Side-chain changes in a nanobody modelled against a Nocardioidaceae cupin

The target is a cupin from Nocardioidaceae, with the sequence: MHIHREDESQTVYGGNFVGEVHLEMLDEAEDESKPDIARVSFEGAAVTHWHSHPGGQRLLILDGRARVGTESDGELQLEPGSFVYTPPGERHYHGSAQDGGCTMLAVTWGTTDWEDQTPPTIDTELDHHHNATTRSTK

The starting nanobody, numbered sequentially rather than by an antibody scheme, is: QVQLVESGGGLVQAGGSLRLSCAASGIIFSDFSMAWYRQDPGKQRALVARINPVGRIKYDDSVKGRFTISRDNAKNTVHLQMNSLKPEDTAVYYCNAKDVAAQQRYWGQGTQVTVSS

Modelled complex:
């Protein structure tokens, strides 16, 4: 049994993220057959660029409101306790749906394929809904 | 572009020592988790030692007390001091660099370590 202590986070700026992101690697994969497991905190309205994972990714929303977007589903907002699976090769982004940030558990397989494309910015007071990209989640 | 260049491998008698070095370029070295892996013929690469960006170290149980990993962020190098070598330490050793935030991995070409009885 191994126990992780909360003293190993890294601050991440720019590159593959918009805004300030703190990543804490809880379990680092020893090869690509095993996942990386990280606690990821998105400060303010921070978000990833578009990307995909060769082995897929699983997200559990731990705190705050999250947003997750794909080409086919558009953007969905998620509360703590929501679980997301992106299958191998699915282009997506994820981050905070609000200026107050969010925290996720991320379970990721394979070397991530990052794009330069950034996701839409969030609206603050006046929501501008893109009807064609929103779908109902049950 | 990322390049990892290993050196310091070779032939040594059992009980001897070797020091492996890996020079990295094309990365912000201090942001990377650096590691040494070994590969035996017909097997998957296995972790030998890892040192993360904040300096925390993990060793495979078979090398604890004999091997020491270290990093020099000023020189963009990671080292593996291999003491009390045994014939079972014979393998190709690979340098590995992982961008923890981007979840991207890079490999060197490997260096042969051979320990004779």
């Amino acid at each position: 049994m191994h126990i992780h202590r909360e003293d190993e986070s890294q601050t991440v700026y720019g590159g593959n993220f918009v805004g300030e992101v703190h990543l804490e690697m809880l379990d680092e994969a020893e090869d690509e057959s095993k996942p990386d497991i990280a606690r990821v905190s998105f400060e303010g309205a921070a978000v990833t660029h578009w990307h995909s994972h060769p082995g897929g990714q699983r997200l559990l929303i731990l705190d705050g409101r999250a947003r997750v977007g794909t080409e086919s589903d558009g953007e969905l907002q998620l509360e703590p306790g929501s679980f997301v699976y992106t299958p191998p090769g699915e282009r997506h982004y994820h981050g905070s749906a609000q200026d107050g940030g969010c925290t996720m558990l991320a379970v990721t397989w394979g070397t991530t394929d990052w794009e330069d494309q950034t996701p839409p910015t969030i609206d603050t007071e006046l929501d501008h809904h893109h009807n064609a990209t929103t779908r109902s989640t049950k | 572009q990322v390049q990892l260049v290993e050196s310091g491998g070779g032939l040594v008698q059992a009980g001897g020592s070797l020091r492996l070095s890996c020079a990295a370029s094309g990365i912000i070295f201090s942001d990377f988790s650096m590691a040494w892996y070994r590969q035996d013929p017909g097997k998957q690469r296995a972790l030998v030692a890892r040192i993360n960006p904040v300096g925390r170290i993990k060793y495979d149980d078979s090398v604890k007390g004999r091997f020491t990993i270290s990093r020099d962020n000023a020189k963009n190098t990671v080292h593996l001091q291999m003491n009390s070598l045994k014939p079972e330490d014979t393998a190709v050793y690979y340098c590995n660099a992982k961008d923890v935030a981007a979840q991207q991995r890079y490999w060197g070409q490997g260096t042969q370590v051979t320990v004779s009885s």

Everything said here about binding derives from computed structures, and neither the structures nor the outcomes are measured.

Round 1. With R50S and R56K in CDR2, the nanobody scores below the starting design, which remains the reference, the best design so far. In the reference, binder Arg50 lies against target Glu28 and forms a salt bridge with it, while binder Arg56 pairs with target Asp7. The variant cannot be placed reliably on the target, so its contacts are unknown. Losing a positive charge beside an acidic surface is a plausible cause, although the two changes are not separated.

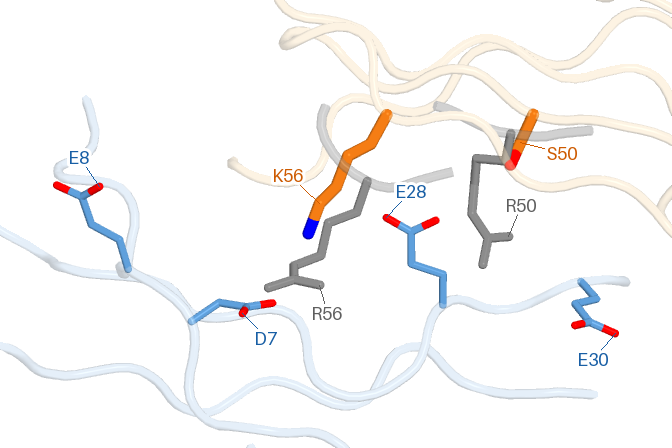
R50S and R56K, with old side chains in gray, new ones in orange, and target Asp7, Glu8, Glu28 and Glu30 in blue. Dashes in these pictures mark polar contacts in a single prediction; the text follows the consensus of the predictions, so the two can differ.

Round 2. V100I and Q103N, both in CDR3, improve the modelled interface and are carried forward. Ile100 rests on target Met25, as valine does. Asn103 keeps the glutamine's hydrogen bonds to target Thr112, exchanges packing on Thr108 for packing on Thr112, and adds a hydrogen bond to the target's Gly110 backbone. Binder Arg105 loses its salt bridge to target Asp36. The shorter amide may suit this target loop better, but the gain belongs to the pair.

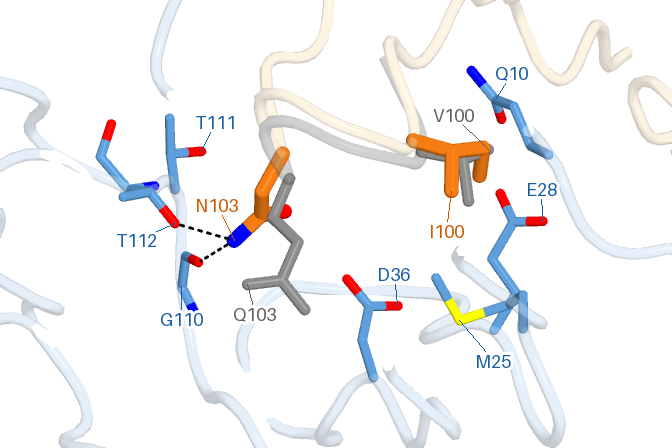
V100I and Q103N near target Met25, Gly110, Thr111 and Thr112.

Round 3. N103Y is predicted to diminish binding sharply, and Asn103 stays. The asparagine's hydrogen bonds tie CDR3 to target Gly110 and Thr112, whereas the tyrosine variant has no dependable binding position. A large aromatic ring probably cannot reproduce the close polar fit of an amide against this loop.

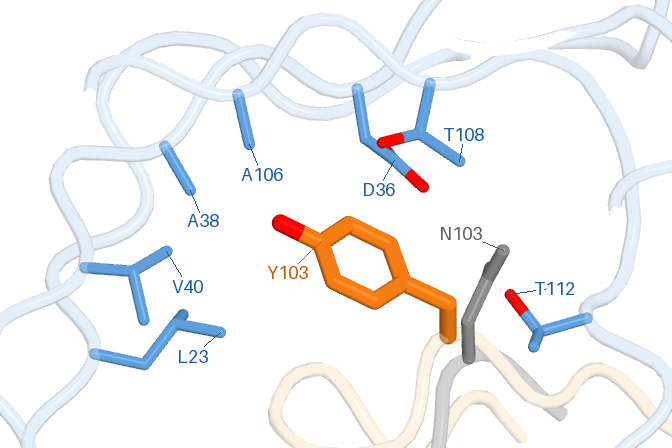
N103Y among target Leu23, Asp36, Thr108 and Thr112.

Round 4. The CDR2 change R50Y scores below the reference and is dropped. Arg50 offers target Glu28 both packing and an opposite charge, while Tyr50 only grazes it. Binder Lys98 also stops packing against Glu28. A neutral ring appears to be a poor substitute for a flexible cation beside this carboxylate.

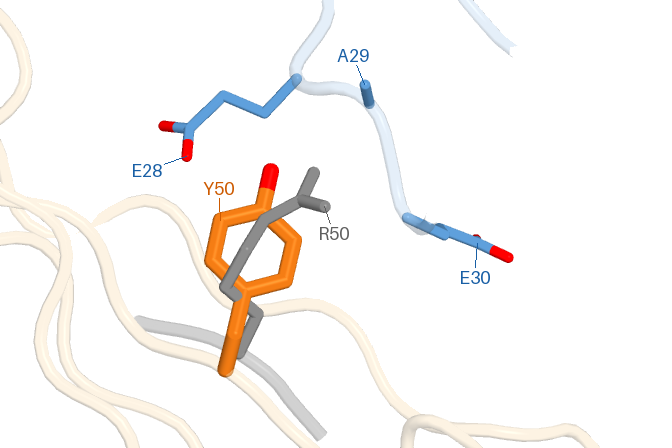
R50Y beside target Glu28, Ala29 and Glu30.

Round 5. When S33V in CDR1 is combined with K58L in CDR2, the modelled interface deteriorates greatly, and neither is kept. In the reference, Ser33 hydrogen-bonds to target Glu28 and Lys58 forms a salt bridge with target Glu30. The variant's placement is too uncertain to show new contacts. Both changes put hydrocarbon where a polar group meets a carboxylate, so either could be responsible.

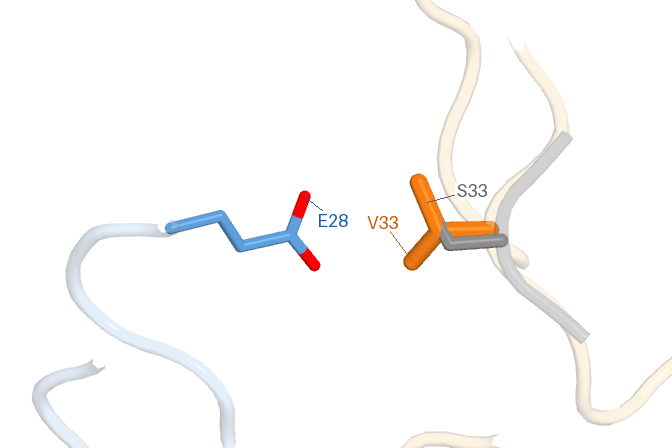
S33V next to target Glu28.

Round 6. P53H, in CDR2, is predicted to boost binding and enters the reference. Proline makes only marginal contact with target Gln10. Histidine lies against both Glu8 and Gln10 and hydrogen-bonds to the Glu8 backbone. Its larger, polar ring seems to engage an underused stretch near the target's N terminus, supplying a hydrogen-bond donor that proline lacks.

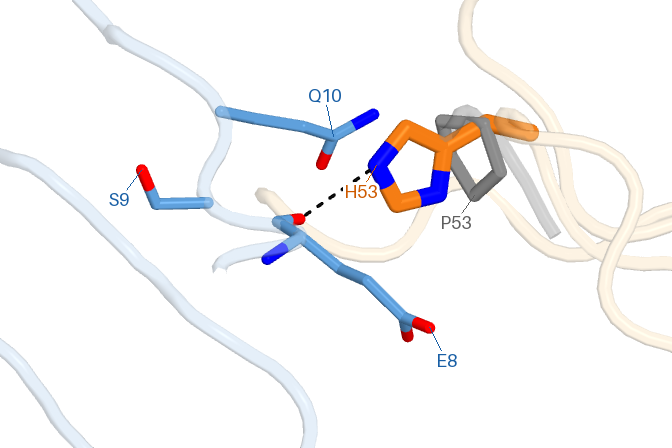
P53H alongside target Glu8, Ser9 and Gln10.

Round 7. R50I scores far below the reference, so arginine is retained. Here Arg50 packs against target Glu28, pairs with its charge and hydrogen-bonds to its backbone, while Ile50 hardly reaches it. New salt bridges from binder Lys58 to target Asp27 and from binder Lys98 to Glu28 do not compensate. Together with the tyrosine result, this suggests that position 50 needs arginine's reach and charge.

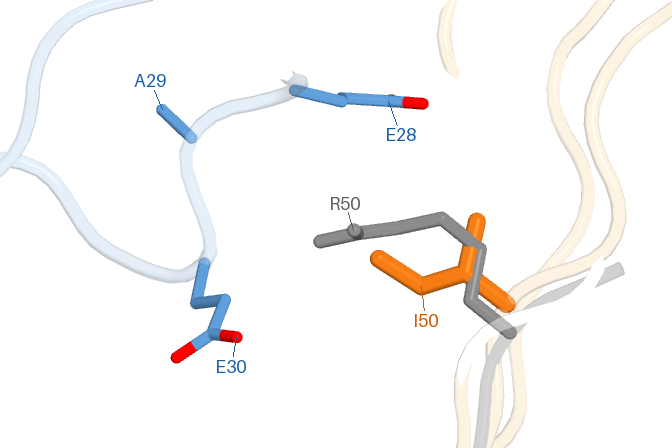
R50I with target Glu28, Ala29 and Glu30.

Round 8. The pair R56M and I100T is predicted to diminish binding substantially and is discarded. In the current reference, Arg56 hydrogen-bonds to target His4 and forms a salt bridge with target Glu8. Neutral Met56 merely brushes Glu8, and binder His53 loses its bond to that residue's backbone. Thr100 still contacts target Met25, though it brings a hydroxyl to a nonpolar partner. The lost charge, the added polarity or both may explain the result.

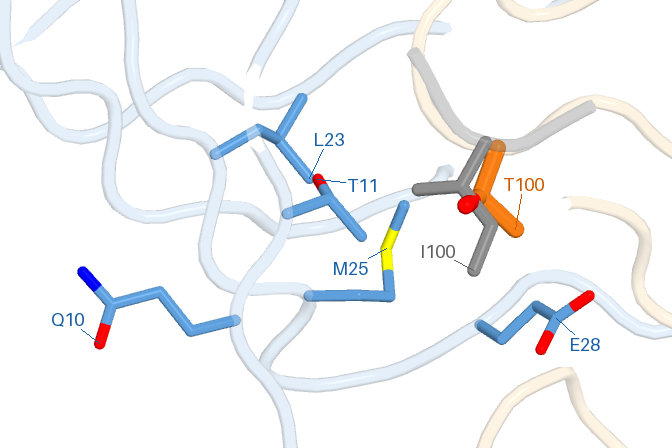
I100T near target Gln10, Leu23, Met25 and Glu28.

Round 9. R56K alone scores about level with the reference, which keeps Arg56. Lysine preserves the salt bridge to target Glu8 but lacks the hydrogen bond to target His4, so that bond appears dispensable when the charge remains. This also points to R50S as the likelier source of the loss in round 1, although the reference has since changed.

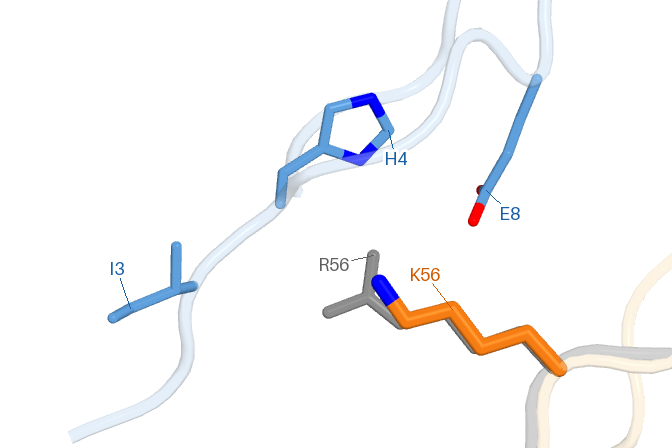
R56K beside target Ile3, His4 and Glu8.

Round 10. With S33H in CDR1, the modelled interface improves, and the variant becomes the reference. Histidine maintains serine's hydrogen bond to target Glu28 and also packs against that residue, while binder Lys98 gains a salt bridge to it. The likely advantage is added contact surface without the sacrifice of a polar partner for the carboxylate.

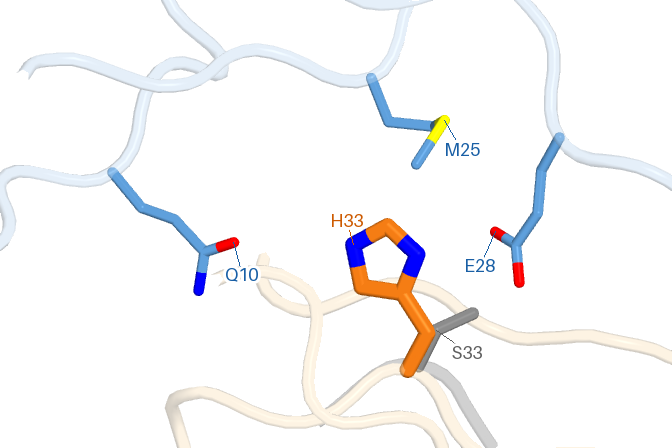
S33H with target Gln10, Met25 and Glu28.

Round 11. D31T in CDR1 and I100V in CDR3 together score above the reference, and both are adopted. Position 31 bonds to target Gln10 through its own backbone with either side chain. The restored Val100 keeps contact with target Met25 but gives up the isoleucine's contact with target Leu23. Binder Arg105 takes over from Lys98 in a salt bridge with target Glu28. These contacts do not clearly explain the gain, though removing a negative charge near an acidic target may help.

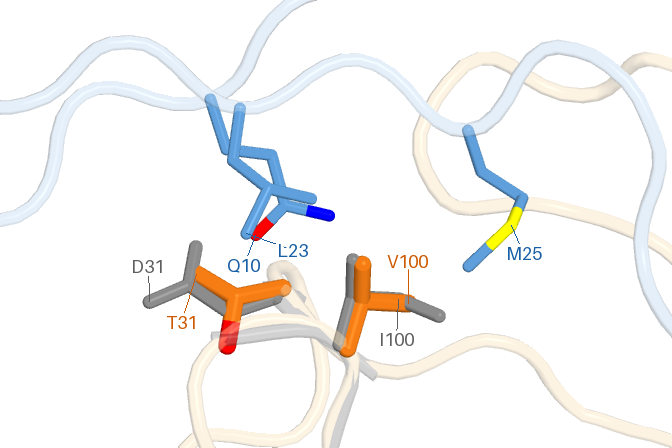
D31T and I100V near target Gln10, Leu23 and Met25.

Round 12. Under the CDR3 changes A102L and N103H, the modelled interface deteriorates markedly, and the reference stands. Leu102 retains alanine's backbone hydrogen bond to target Trp114 and adds packing against Asn16, Phe17 and Trp114. His103, however, turns to target Asp36 and Thr108, abandoning the asparagine's contacts with Gly110, Thr111 and Thr112. Binder Arg105 also moves from target Glu28 and Ala29 to Glu32 and Asp36. Release of the Thr112 loop may outweigh the extra packing, but the leucine's own effect is unknown.

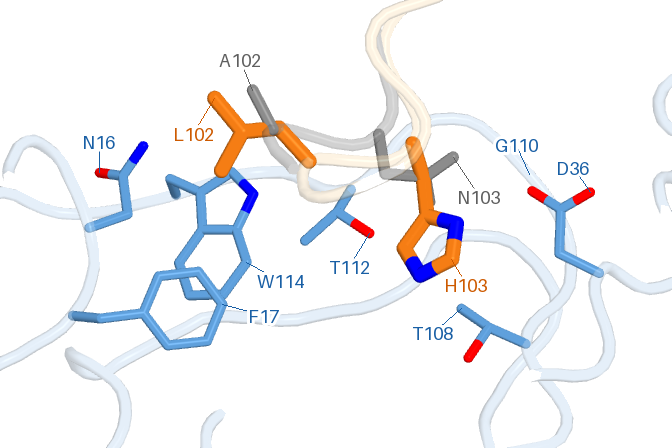
A102L and N103H among target Asn16, Phe17, Asp36, Thr108, Thr112 and Trp114.

Round 13. A101L, also in CDR3, is predicted to diminish binding and is not retained. Alanine sits against target Val12, and leucine extends this contact to Gln10. Meanwhile, binder Asn103 loses its packing on target Thr111, and binder Lys98 replaces Arg105 in pairing with target Glu28. The added bulk may nudge the rest of CDR3 out of its preferred fit.

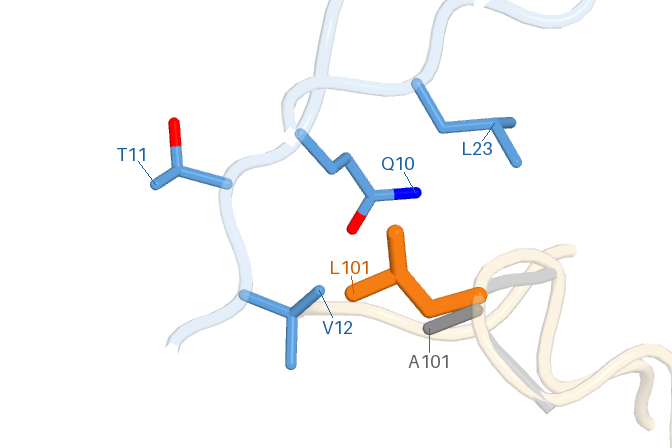
A101L against target Gln10, Thr11, Val12 and Leu23.

Round 14. A variant carrying H33R and N103T scores far below the reference and is set aside. His33, which now rests on target Met25 and hydrogen-bonds to Glu28, gives way to an arginine that packs and forms a salt bridge with Glu28. Thr103 touches target Trp114 instead of holding Gly110 through Thr112. The nanobody shifts on the target, and binder Ala102 and Gln104 lose their hydrogen bonds to target Trp114 and Thr112, respectively. Loosening of CDR3 is a likely cause, though either change could drive the shift.

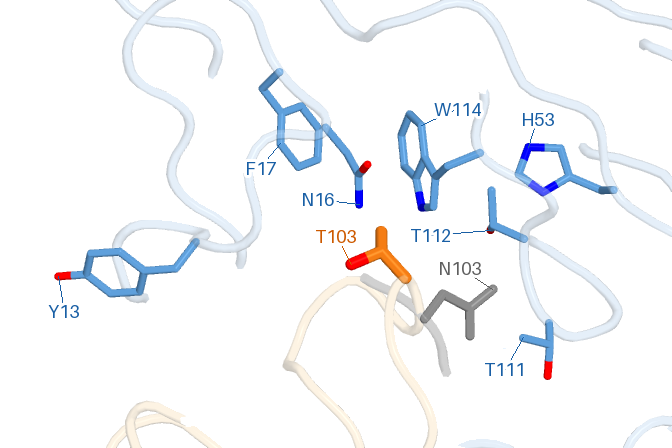
N103T with target Asn16, Phe17, Thr111, Thr112 and Trp114.

Round 15. Combining H53R in CDR2 with V100P in CDR3 is predicted to diminish binding severely, so neither is adopted. In the reference, His53 packs and hydrogen-bonds with target Glu8 and Gln10, and Val100 lies on target Met25. No trustworthy arrangement emerges for the variant. Arginine may fit the histidine's site poorly, or proline may distort CDR3 by constraining its backbone.

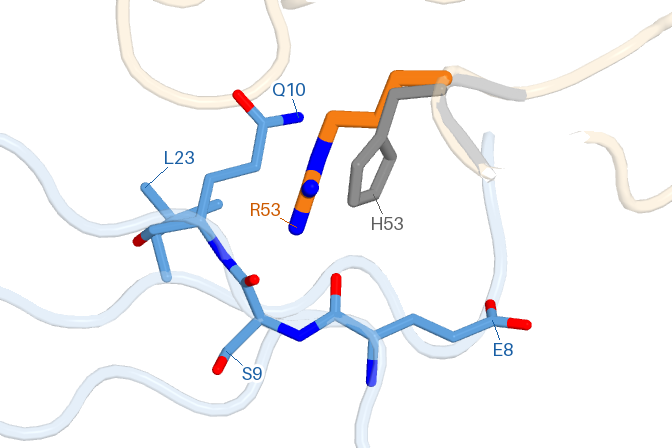
H53R, with the variant laid onto the earlier design's pose, near target Glu8, Ser9, Gln10 and Leu23.

Round 16. With N52S in CDR2 and Q104E in CDR3, the modelled interface deteriorates steeply, leaving the reference unchanged. Asn52 hydrogen-bonds to target Glu8 and Gln104 to the backbone of target Thr112, but the variant's contacts cannot be assigned with confidence. Serine may be too short to reach its partner, while glutamate removes a side-chain donor and brings negative charge to an already acidic target.

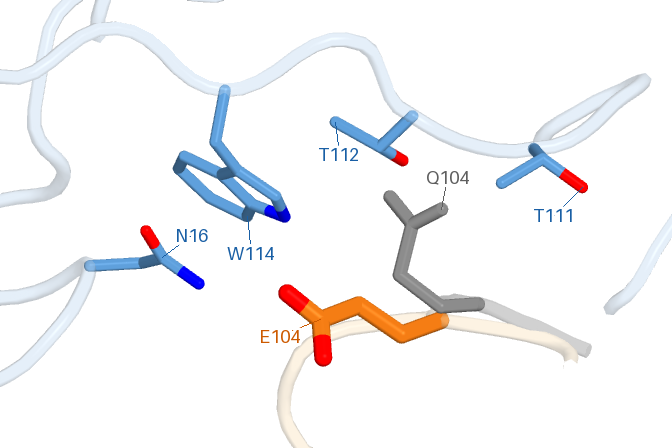
Q104E beside target Asn16, Thr111, Thr112 and Trp114.

Round 17. K98G, near the start of CDR3, scores far below the reference and is rejected. Lys98 lies along target Glu28 and forms a salt bridge with target Asp36. With glycine there, the prediction does not settle on a reliable complex. The single change shows that the position matters in the model, presumably through its charge and packing, although glycine could also make the loop too flexible.

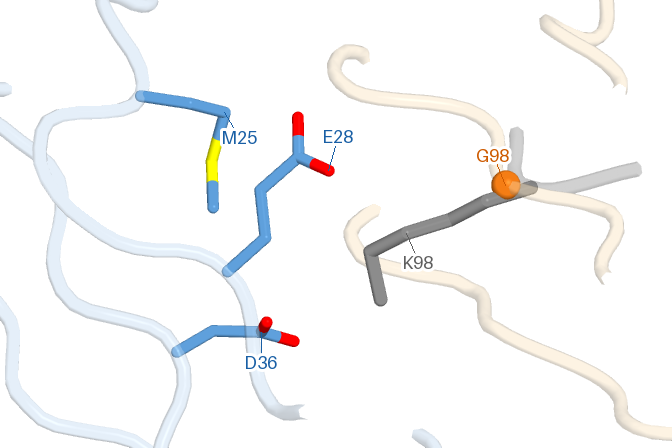
K98G with target Met25, Glu28 and Asp36.

Round 18. H53P and N103R together are predicted to diminish binding greatly, and the reference is kept. They replace the histidine that engages target Glu8 and Gln10 and the asparagine that holds target Gly110 through Thr112, and the variant's position on the target is uncertain. Proline reverses the favorable change of round 6, and arginine may be too long for the asparagine's site, so both could contribute.

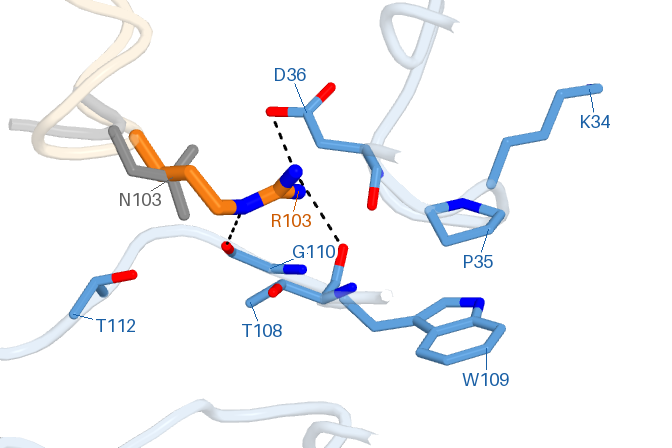
N103R near target Asp36, Thr108, Gly110 and Thr112.

The best design overall is the reference established in round 11. It carries D31T, S33H, P53H and Q103N, with position 100 back at valine. It scores far above the starting nanobody, and its interface is predicted with confidence.

Its sequence is: QVQLVESGGGLVQAGGSLRLSCAASGIIFSTFHMAWYRQDPGKQRALVARINHVGRIKYDDSVKGRFTISRDNAKNTVHLQMNSLKPEDTAVYYCNAKDVAANQRYWGQGTQVTVSS

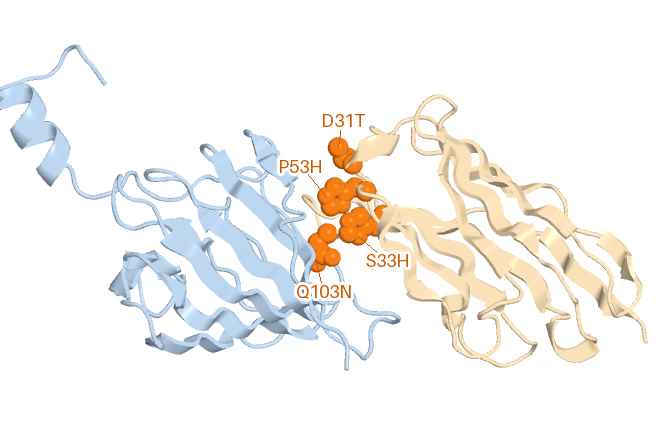
The whole final complex, with the target in pale blue, the binder in pale orange and the side chains that differ from the start as orange spheres.

The predictions favor a binder that meets this cupin's acidic surface with positive charges and hydrogen-bond donors. Target Glu28 is central, receiving salt bridges from binder Arg50 and Arg105 and a hydrogen bond from His33. Around it, binder Lys98 pairs with target Asp36, Lys58 with target Glu30, and Arg56 with target Glu8. Single changes support arginine at 50, lysine at 98 and histidines at 33 and 53, whose rings combine packing with hydrogen bonding. Position 56 accepts either arginine or lysine. Binder Asn52 adds a hydrogen bond to target Glu8, and framework Tyr37 and Leu47 contact target Glu30.

In CDR3, the predictions favor a close fit over bulk. The small nonpolar Val100 and Ala101 rest on target Met25 and Val12, while Ala102, Asn103 and Gln104 hydrogen-bond along the target loop from Gly110 to Trp114. A compact amide appears to suit position 103, since every variant that replaces the asparagine scores far lower, although only tyrosine is tested alone. The changes to avoid, on these predictions, are neutral residues at 50, glycine at 98, bulky residues at 101 or 103, and any that gain local packing at the expense of the hydrogen bonds to that loop.